Target, a bacterial purine nucleoside phosphorylase: MSNFFIPEWPAPSHIKSIQTLRSGGKSKGVYNSFNIATHVNDDINVVHMNRELLNQHLPSRPFWLNQTHGNNAIELPSSLLNADASYTKDKNVVCVVQTADCLPLLVTNKEGTAVAAIHAGWRGLLNGVIENTLHKMNLPSHELLVWLGPAISQKHFEVGNEVKLSFCEKHHEAEKAFQSVSNQKWLADIYMLAKIRLHAYGVTEIYGASMTNDYCTYAQHEDYFSYRRDGETGRMASLIWIES

Starting design, a 93-residue minibinder: QFDFDNFTREQLIQALEQALQQLDQAEEIDPELSREVDQLIQAVVRFVEDAGDPEIQQALYRILGLDDGYGFGNDTPEERIRLIQRVLAALRR

Predicted structure:
């Protein structure tokens, strides 16, 4: 079926973006079928075929990142790719992040002069990957538009007590993002945690996914890869660029 | 608390080994120890990047990218110990 969908958000028309789905590729088995990640145990030749299918819709090859759950954001183009976010003001330079449950964010501004892609698992989110990326973009916060992509929903995102305590120590408001399940286990709302950080930075124009089941990577198994659901699995990509 | 960016390779190894000892004594993961370990692991990533050793860089990327227990905040002390041991093994190459 379709390999991807186009995010629906009020970005300027020259800002292009893509969210990949799990279908329509060449991968087999647990990676069935549109895996774009080379760092998992899929057949590398098949992954490259899938990336070429994606490239047909892009102005250039994306700058794929070595994501390590850190808070580093890099300006593209770059020969250094160890980061969890990338941004650019250059036309036809494609920012990309890879996920299977972690939160992807796409960012632009109202004038459409810059773009970013951010990988926000709970560690990167806690340690400021969003704020670091937005700071480096160096644009007024009220001019920013953010699209939140498919991620694991609160219903399926069990975390330990250390996660809850860490977030709540930084922002008391984060208490609302955690629901007790059992002794020392919590269900975390990664969308609410991200929105708390975005609001504190001064961003109010936030679009895309939320706690709805339609974007839950765990629940929507026909559309999305999910590490929490399946373990060994593929990755989706979230992509953004400025079209010339 | 700690500024690990000025640590030598041996200081990073020693700090990770000390974290293993603390985790081995724990039934649950202390949040402050968890933050320290996370900062150490990211300092190792930056150290290896600065050293320009692509084999170690790829080993760390695989360890951290494949182990979504690290990314999902639901690991046990035993799982955290295994992660640190794999990082140490990569760093000692």
């Amino acid at each position: 079926m379709s390999n991807f969908f186009i995010p629906e958000w009020p970005a300027p028309s020259h800002i292009k973006s893509i969210q990949t789905l799990r279908s329509g590729g060449k991968s087999k088995g647990v990676y069935n079928s549109f895996n774009i990640a080379t760092h998992v145990n899929d057949d590398i030749n098949v992954v490259h075929m899938n990336r070429e299918l994606l490239n047909q819709h892009l102005p250039s090859r994306p700058f794929w990142l070595n994501q390590t759950h850190g808070n580093n954001a890099i300006e593209l183009p770059s020969s250094l790719l160890n980061a969890d976010a990338s941004y650019t003001k250059d036309k036809n330079v494609v920012c990309v992040v890879q996920t299977a449950d972690c939160l992807p964010l796409l960012v632009t501004n109202k004038e459409g002069t810059a773009v970013a892609a951010i990988h926000a698992g709970w560690r990167g989110l806690l340690n400021g990957v969003i704020e670091n990326t937005l700071h480096k973009m160096n644009l007024p916060s009220h001019e920013l538009l953010v699209w939140l992509g498919p991620a694991i929903s609160q219903k399926h995102f069990e975390v330990g007590n250390e996660v809850k305590l860490s977030f709540c120590e930084k922002h008391h408001e984060a208490e609302k993002a955690f629901q007790s399940v059992s002794n020392q286990k919590w269900l975390a709302d990664i969308y609410m945690l991200a929105k708390i950080r975005l609001h504190a930075y001064g961003v109010t124009e936030i679009y895309g996914a939320s706690m709805t089941n339609d974007y839950c990577t765990y629940a929507q198994h026909e559309d999305y890869f999910s590490y929490r659901r399946d373990g060994e699995t593929g990755r989706m990509a979230s992509l953004i660029w400025i079209e010339s | 608390q700690f500024d690990f960016d000025n640590f030598t390779r041996e200081q990073l190894i020693q700090a990770l080994e000390q974290a293993l000892q603390q985790l081995d004594q724990a039934e649950e993961i202390d949040p402050e120890l968890s933050r320290e370990v996370d900062q150490l692991i990211q300092a190792v990533v930056r150290f290896v990047e600065d050293a320009g050793d692509p084999e170690i860089q790829q080993a760390l990327y695989r360890i951290l990218g494949l182990d979504d227990g690290y990314g999902f905040g639901n690991d046990t002390p035993e799982e955290r110990i295994r992660l640190i041991q794999r990082v140490l093994a990569a760093l000692r190459r």

The site consists mostly of target loops, including those bearing H39, N66 to G70, N82 and Y227, along with helical residues such as W122, R123, E162 and E169. The binder meets it mainly with helix 2, helix 3 and the loop that follows. All structures and outcomes here are computed predictions, with nothing measured in the laboratory.

Each step makes one edit to the current lead, the best design so far, which at first is the starting design.

## Step 1: Y70R

Would Y70R, in the loop after helix 3, be a step backward for this binder?

Result: Yes, predicted binding worsens sharply. Binder Y70 rests against target H69 and R123, and its backbone hydrogen-bonds to R123. With arginine here, the binder cannot be placed reliably. A likely reason is that the edit removes an aromatic surface and brings a positive charge close to another. Y70 stays.

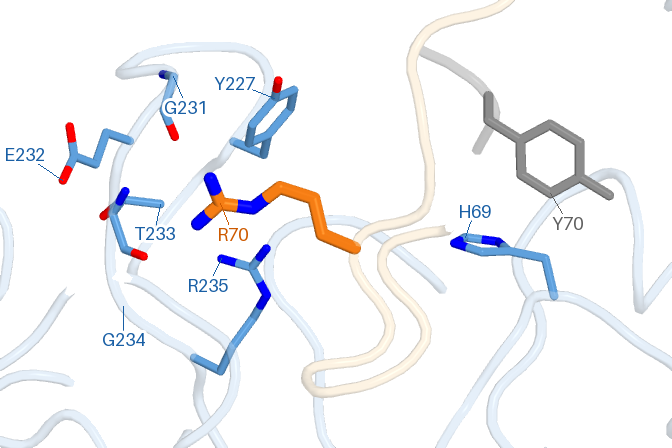
Y70R laid onto the earlier design's pose, with the old side chain in gray, the new one in orange and target residues, including H69, Y227 and R235, in blue. The close-ups each come from a single predicted structure, whose polar contacts are dashed; the description keeps to bonds found in a majority of the models.

## Step 2: Y61F

Is the Y61F variant, altered in helix 3, an improvement over the current lead?

Result: Yes, a large predicted improvement. Binder Y61 lies against target H39, N66 and Q67 and hydrogen-bonds to H39 and the L65 backbone. Phenylalanine, lacking the hydroxyl, keeps the packing without those bonds. Binder R62 also loses its hydrogen bond to target N41.

A polar group must shed water to enter an interface, and this hydroxyl's bonds may not repay that cost. Y61F is carried forward.

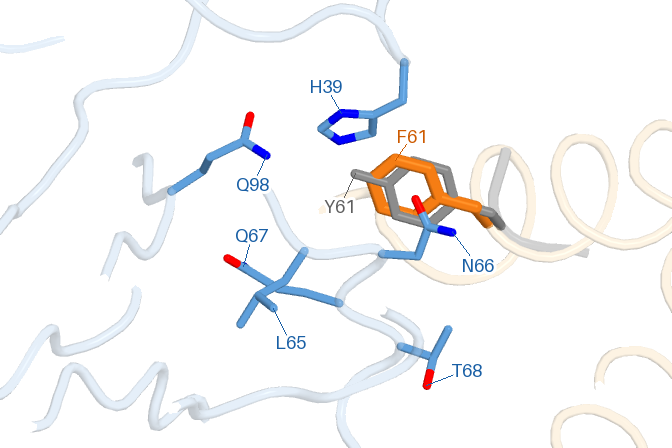
Y61F beside target H39, L65, N66 and Q67.

## Step 3: D38Q

Does D38Q, in helix 2, confer improved recognition of the target?

Result: No, predicted recognition becomes far worse. Binder D38 sits against target R123 and forms a salt bridge with it. Glutamine is polar but neutral, and the variant has no dependable bound arrangement. This suggests that the charge pairing helps hold helix 2 on the site. D38 stays.

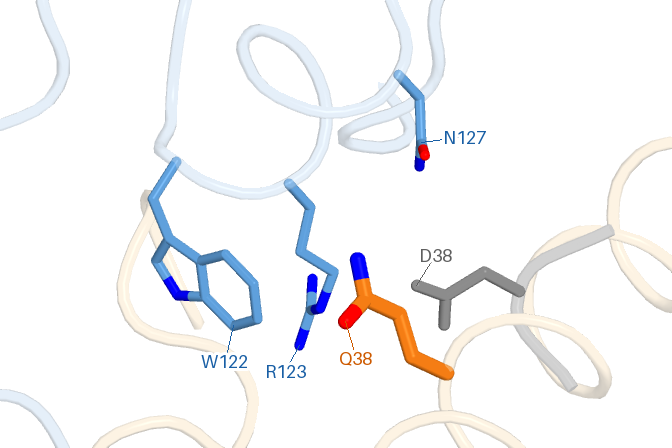
D38Q with target W122, R123 and N127.

## Step 4: P31K

Which better describes the P31K variant: a stronger binder than the current lead, or a weaker one?

Result: Neither; it is predicted to bind about equally well. Binder P31, in helix 2, touches target L165. Lysine keeps that contact, reaches target S166 and forms a salt bridge with E169. Elsewhere, binder Q58 gains a hydrogen bond to target N66, and binder R62 bonds to target N41 and the H39 backbone. The contacts do not explain why these additions bring no benefit. The edit is not kept.

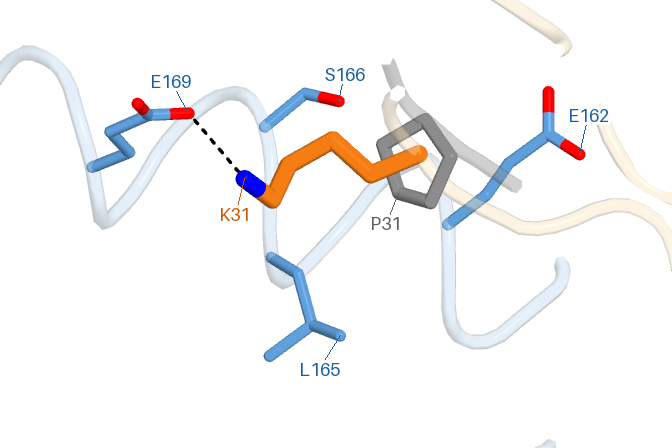
P31K near target E162, L165, S166 and E169.

## Step 5: F61E

Does F61E bring about stronger binding than that of the current lead?

Result: No, modelled binding weakens. The binder's F61 ring contacts target H39, N66 and Q67, whereas glutamate keeps only H39 and N66. Binder R62 gains hydrogen bonds to target N41 and the H39 backbone, but these do not make up the difference. A charged group with no salt-bridge partner is probably a poor substitute for a broad nonpolar face. F61 stays.

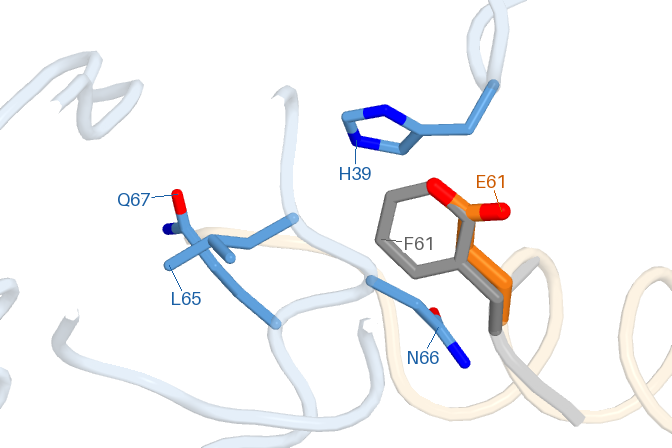
F61E alongside target H39, L65, N66 and Q67.

## Step 6: L64H

Would L64H, in helix 3, set this binder back?

Result: Yes, binding is predicted to be much worse. Binder L64 nestles against target T68, while histidine contacts Q67 instead. Binder F61 loses its own contact with target Q67, and binder F72 loses target F157. The flat, polar ring seems unable to fill leucine's place, with effects that spread along the interface. L64 stays.

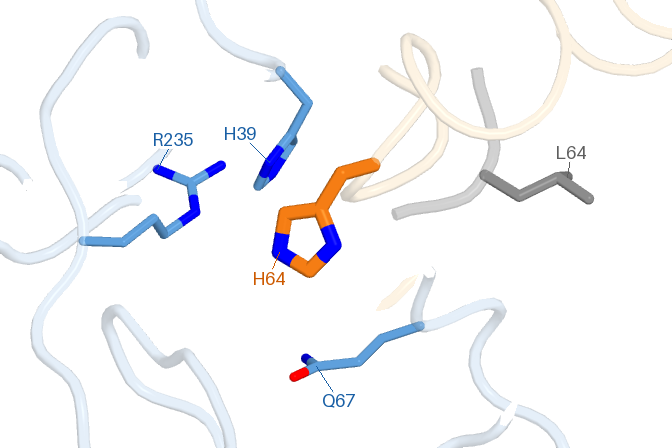
L64H with target H39, Q67 and R235, the old binder laid onto the new pose.

## Step 7: Q57N

Is the Q57N variant an improvement over the current lead for binding the target?

Result: Yes, it is a predicted improvement. Binder Q57, in helix 3, only grazes target N82. Asparagine carries the same amide on a shorter side chain and hydrogen-bonds to it. Nearby, the backbone of binder V45 gains a bond to target N82, while binder E49 trades a bond to N82 for one to the target's L81 backbone.

The shorter reach may position the amide better against this target loop, though the neighboring changes could also contribute. Q57N joins Y61F in the current lead.

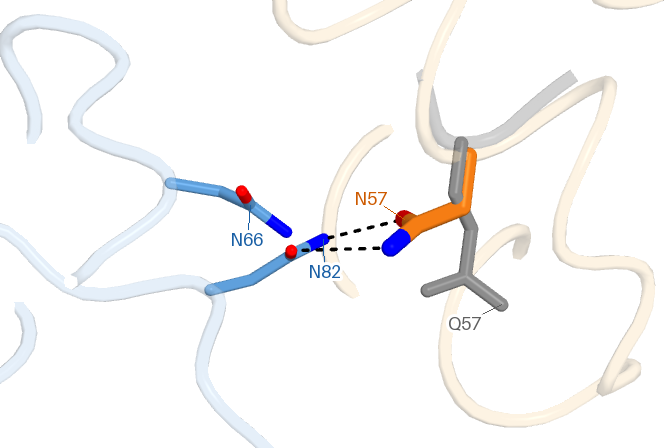
Q57N next to target N66 and N82.

## Step 8: G71A

Does G71A, in the loop after helix 3, improve recognition of the target?

Result: No, computed recognition worsens greatly. The backbone of binder G71 hydrogen-bonds to target W122, but alanine makes no consistent contact. The binder shifts, and its P31, R35 and D38 lose contacts with target L165, E169 and R123, respectively. Glycine fits tight spaces and allows backbone angles that other residues resist, so even a methyl group may distort this loop. G71 stays.

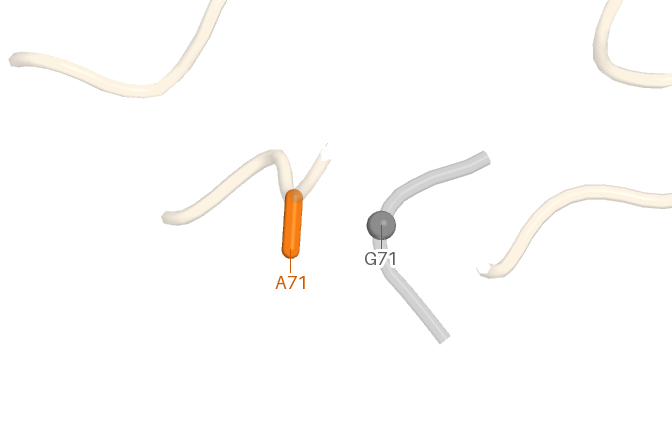
G71A, with the old binder laid onto the new pose and no target residue close enough to be drawn.

## Step 9: R35Q

Is the R35Q variant a stronger binder than the current lead, or a weaker one?

Result: Neither; predicted binding is about the same. Binder R35, in helix 2, forms a salt bridge with target E169, whereas glutamine merely brushes L126 and S166. Meanwhile, binder L66 gains contact with target V40, and the backbones of binder L66 and F72 bond to target R235 and R228, respectively. The bridge may be worth little, or these gains may offset its loss. The edit is not kept.

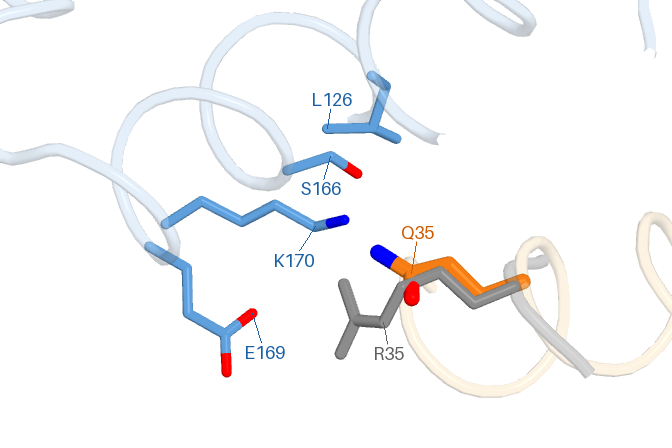
R35Q near target L126, S166, E169 and K170.

## Step 10: D38R

Does D38R produce stronger binding than that of the current lead?

Result: No, predicted binding weakens severely. Binder D38 lies against target R123 and pairs with its charge, while the arginine variant yields no trustworthy complex. Repulsion between the two arginines is plausible. However, neutral glutamine also fares very badly here, so losing the acid may be explanation enough. D38 stays.

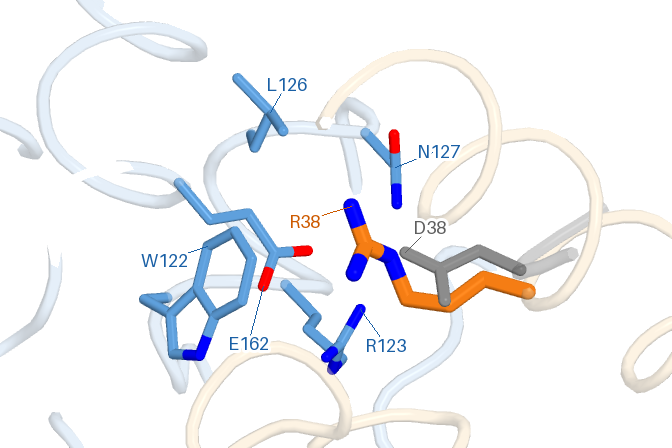
D38R laid onto the earlier design's pose, near target W122, R123, N127 and E162.

## Step 11: F61L

Would F61L be a step backward for this binder?

Result: Yes, computed binding worsens. Leucine retains the contacts of binder F61 with target H39 and N66 but loses Q67. Being nonpolar is apparently not enough, and the smaller, branched side chain probably covers this patch less well than a flat ring. F61 stays.

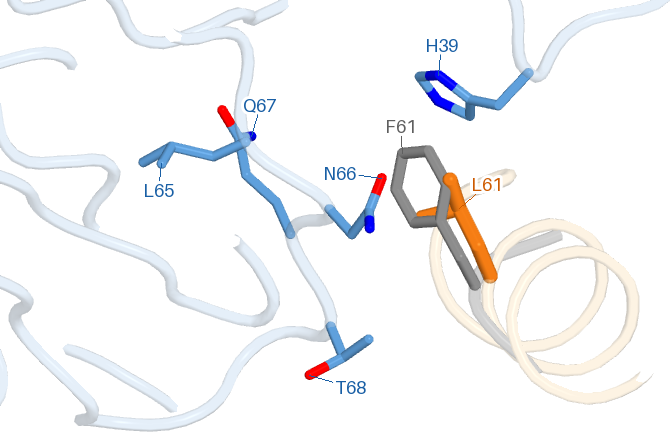
F61L beside target H39, N66, Q67 and T68.

## Step 12: L64A

Does the L64A variant improve on the current lead for binding the target?

Result: No, it is predicted to be a large step backward. Binder L64 touches target T68, but alanine has no lasting contact. Binder F61 exchanges target H39 and Q67 for T68 and N82. Binder V45 loses its backbone bond to target N82, while binder D67 gains a hydrogen bond to target H39.

Both edits at position 64 disturb F61, which suggests that leucine also helps keep that ring seated. L64 stays.

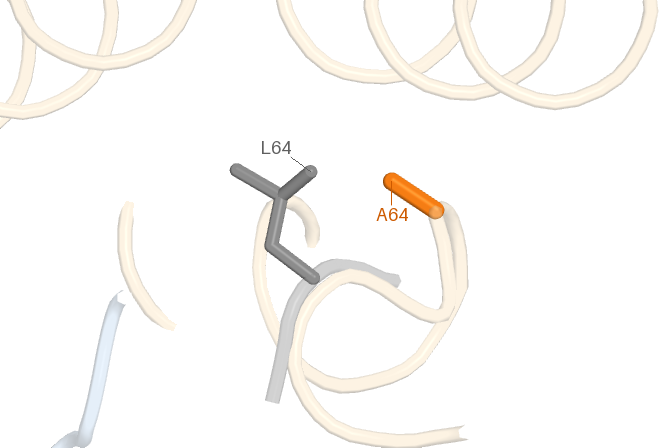
L64A, with the old binder overlaid on the new pose and no target residue near enough to show.

## Step 13: G71Y

Does G71Y give the binder better recognition of the target?

Result: No, predicted recognition falls steeply. With G71, the binder's backbone bonds to target W122. With tyrosine, the binder's placement is too uncertain for contacts to be read. Small and large side chains both do badly here, which points to a need for glycine's compactness or backbone freedom. G71 stays.

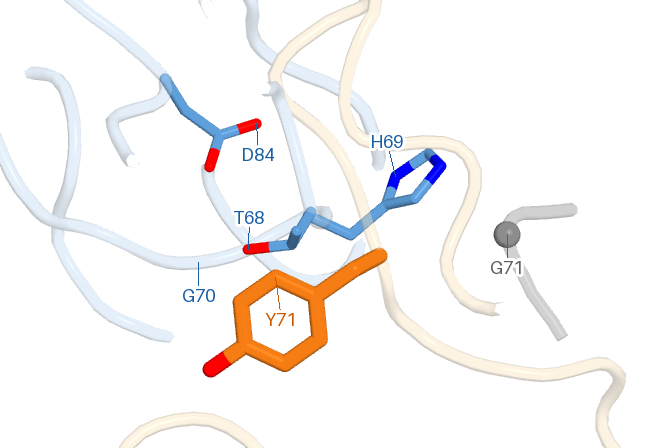
G71Y laid onto the earlier design's pose, with target T68, H69, G70 and D84.

## Step 14: N74D

Which better describes the N74D variant: stronger than the current lead, or weaker?

Result: It is predicted to be a weaker binder. In the current lead, loop residue N74 only skims target E158 and R228. Aspartate gains a salt bridge with target K185, but binder D38 loses its packing against target R123. That loss may outweigh the bridge, or the added charge may sit poorly near target E158 and E162. N74 stays.

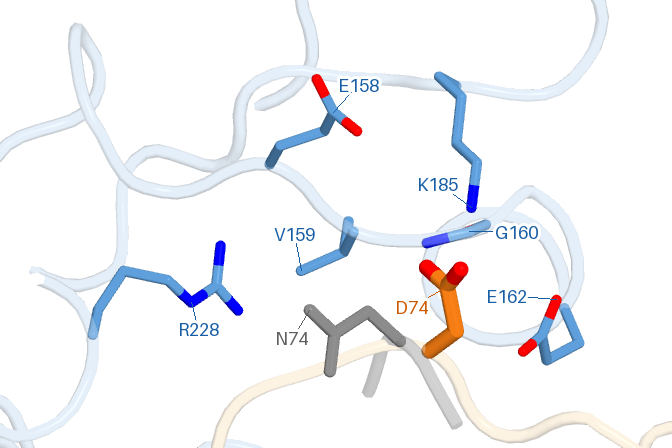
N74D among target E158, E162, K185 and R228.

## Step 15: F61H

Does F61H bring about stronger binding than that of the current lead?

Result: No, binding is expected to weaken. Like binder F61, histidine contacts target H39, N66 and Q67, and it adds hydrogen bonds to N66 and the Q67 backbone. Binder L66 and F72 gain contacts with target V40 and R228, respectively, while binder V45 loses its backbone bond to target N82. As with tyrosine, a ring that hydrogen-bonds does worse than phenylalanine, suggesting that this position is best left nonpolar. F61 stays.

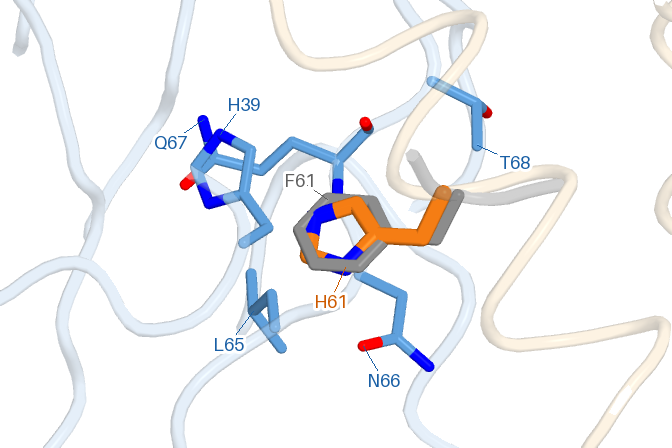
F61H with target H39, N66, Q67 and T68.

## The overall best design

The best design is Y61F+Q57N. It is predicted to bind far better than the starting design, and its interface is modelled with confidence.

Final sequence: QFDFDNFTREQLIQALEQALQQLDQAEEIDPELSREVDQLIQAVVRFVEDAGDPEINQALFRILGLDDGYGFGNDTPEERIRLIQRVLAALRR

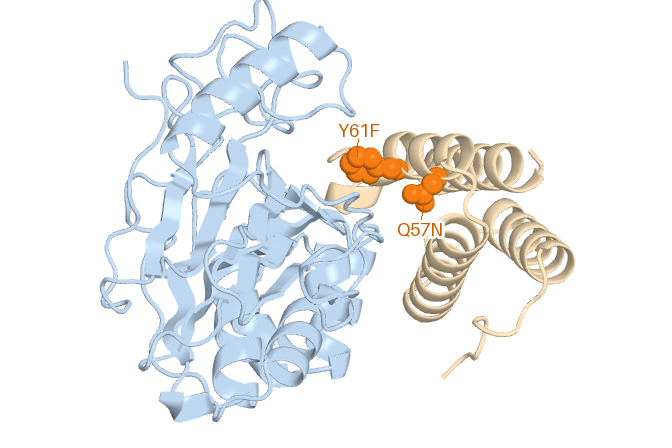
The whole final complex, with the target in pale blue, the binder in pale orange and the Y61F+Q57N side chains as orange spheres.

## What this target wants from a binder

On binder helix 3, the predictions favor a nonpolar aromatic ring at position 61 against target H39, N66 and Q67, leucine at 64 against target T68, and the short amide of asparagine at 57 for target N82. On helix 2, they favor aspartate at 38 to pair with target R123. In the binder's loop, they favor tyrosine at 70, also beside R123, glycine at 71 for the backbone bond to target W122, and neutral asparagine over aspartate at 74.

Binder positions 31 and 35 each tolerate the one edit tried. Binder Q42 and F72 also sit in the interface, but their preferences are untested.

The predictions argue against removing or reversing the binder's charge at 38, putting arginine at 70, adding a side chain at 71, or making 61 or 64 smaller or more polar. They favor preserving fit over simply adding hydrogen bonds and salt bridges.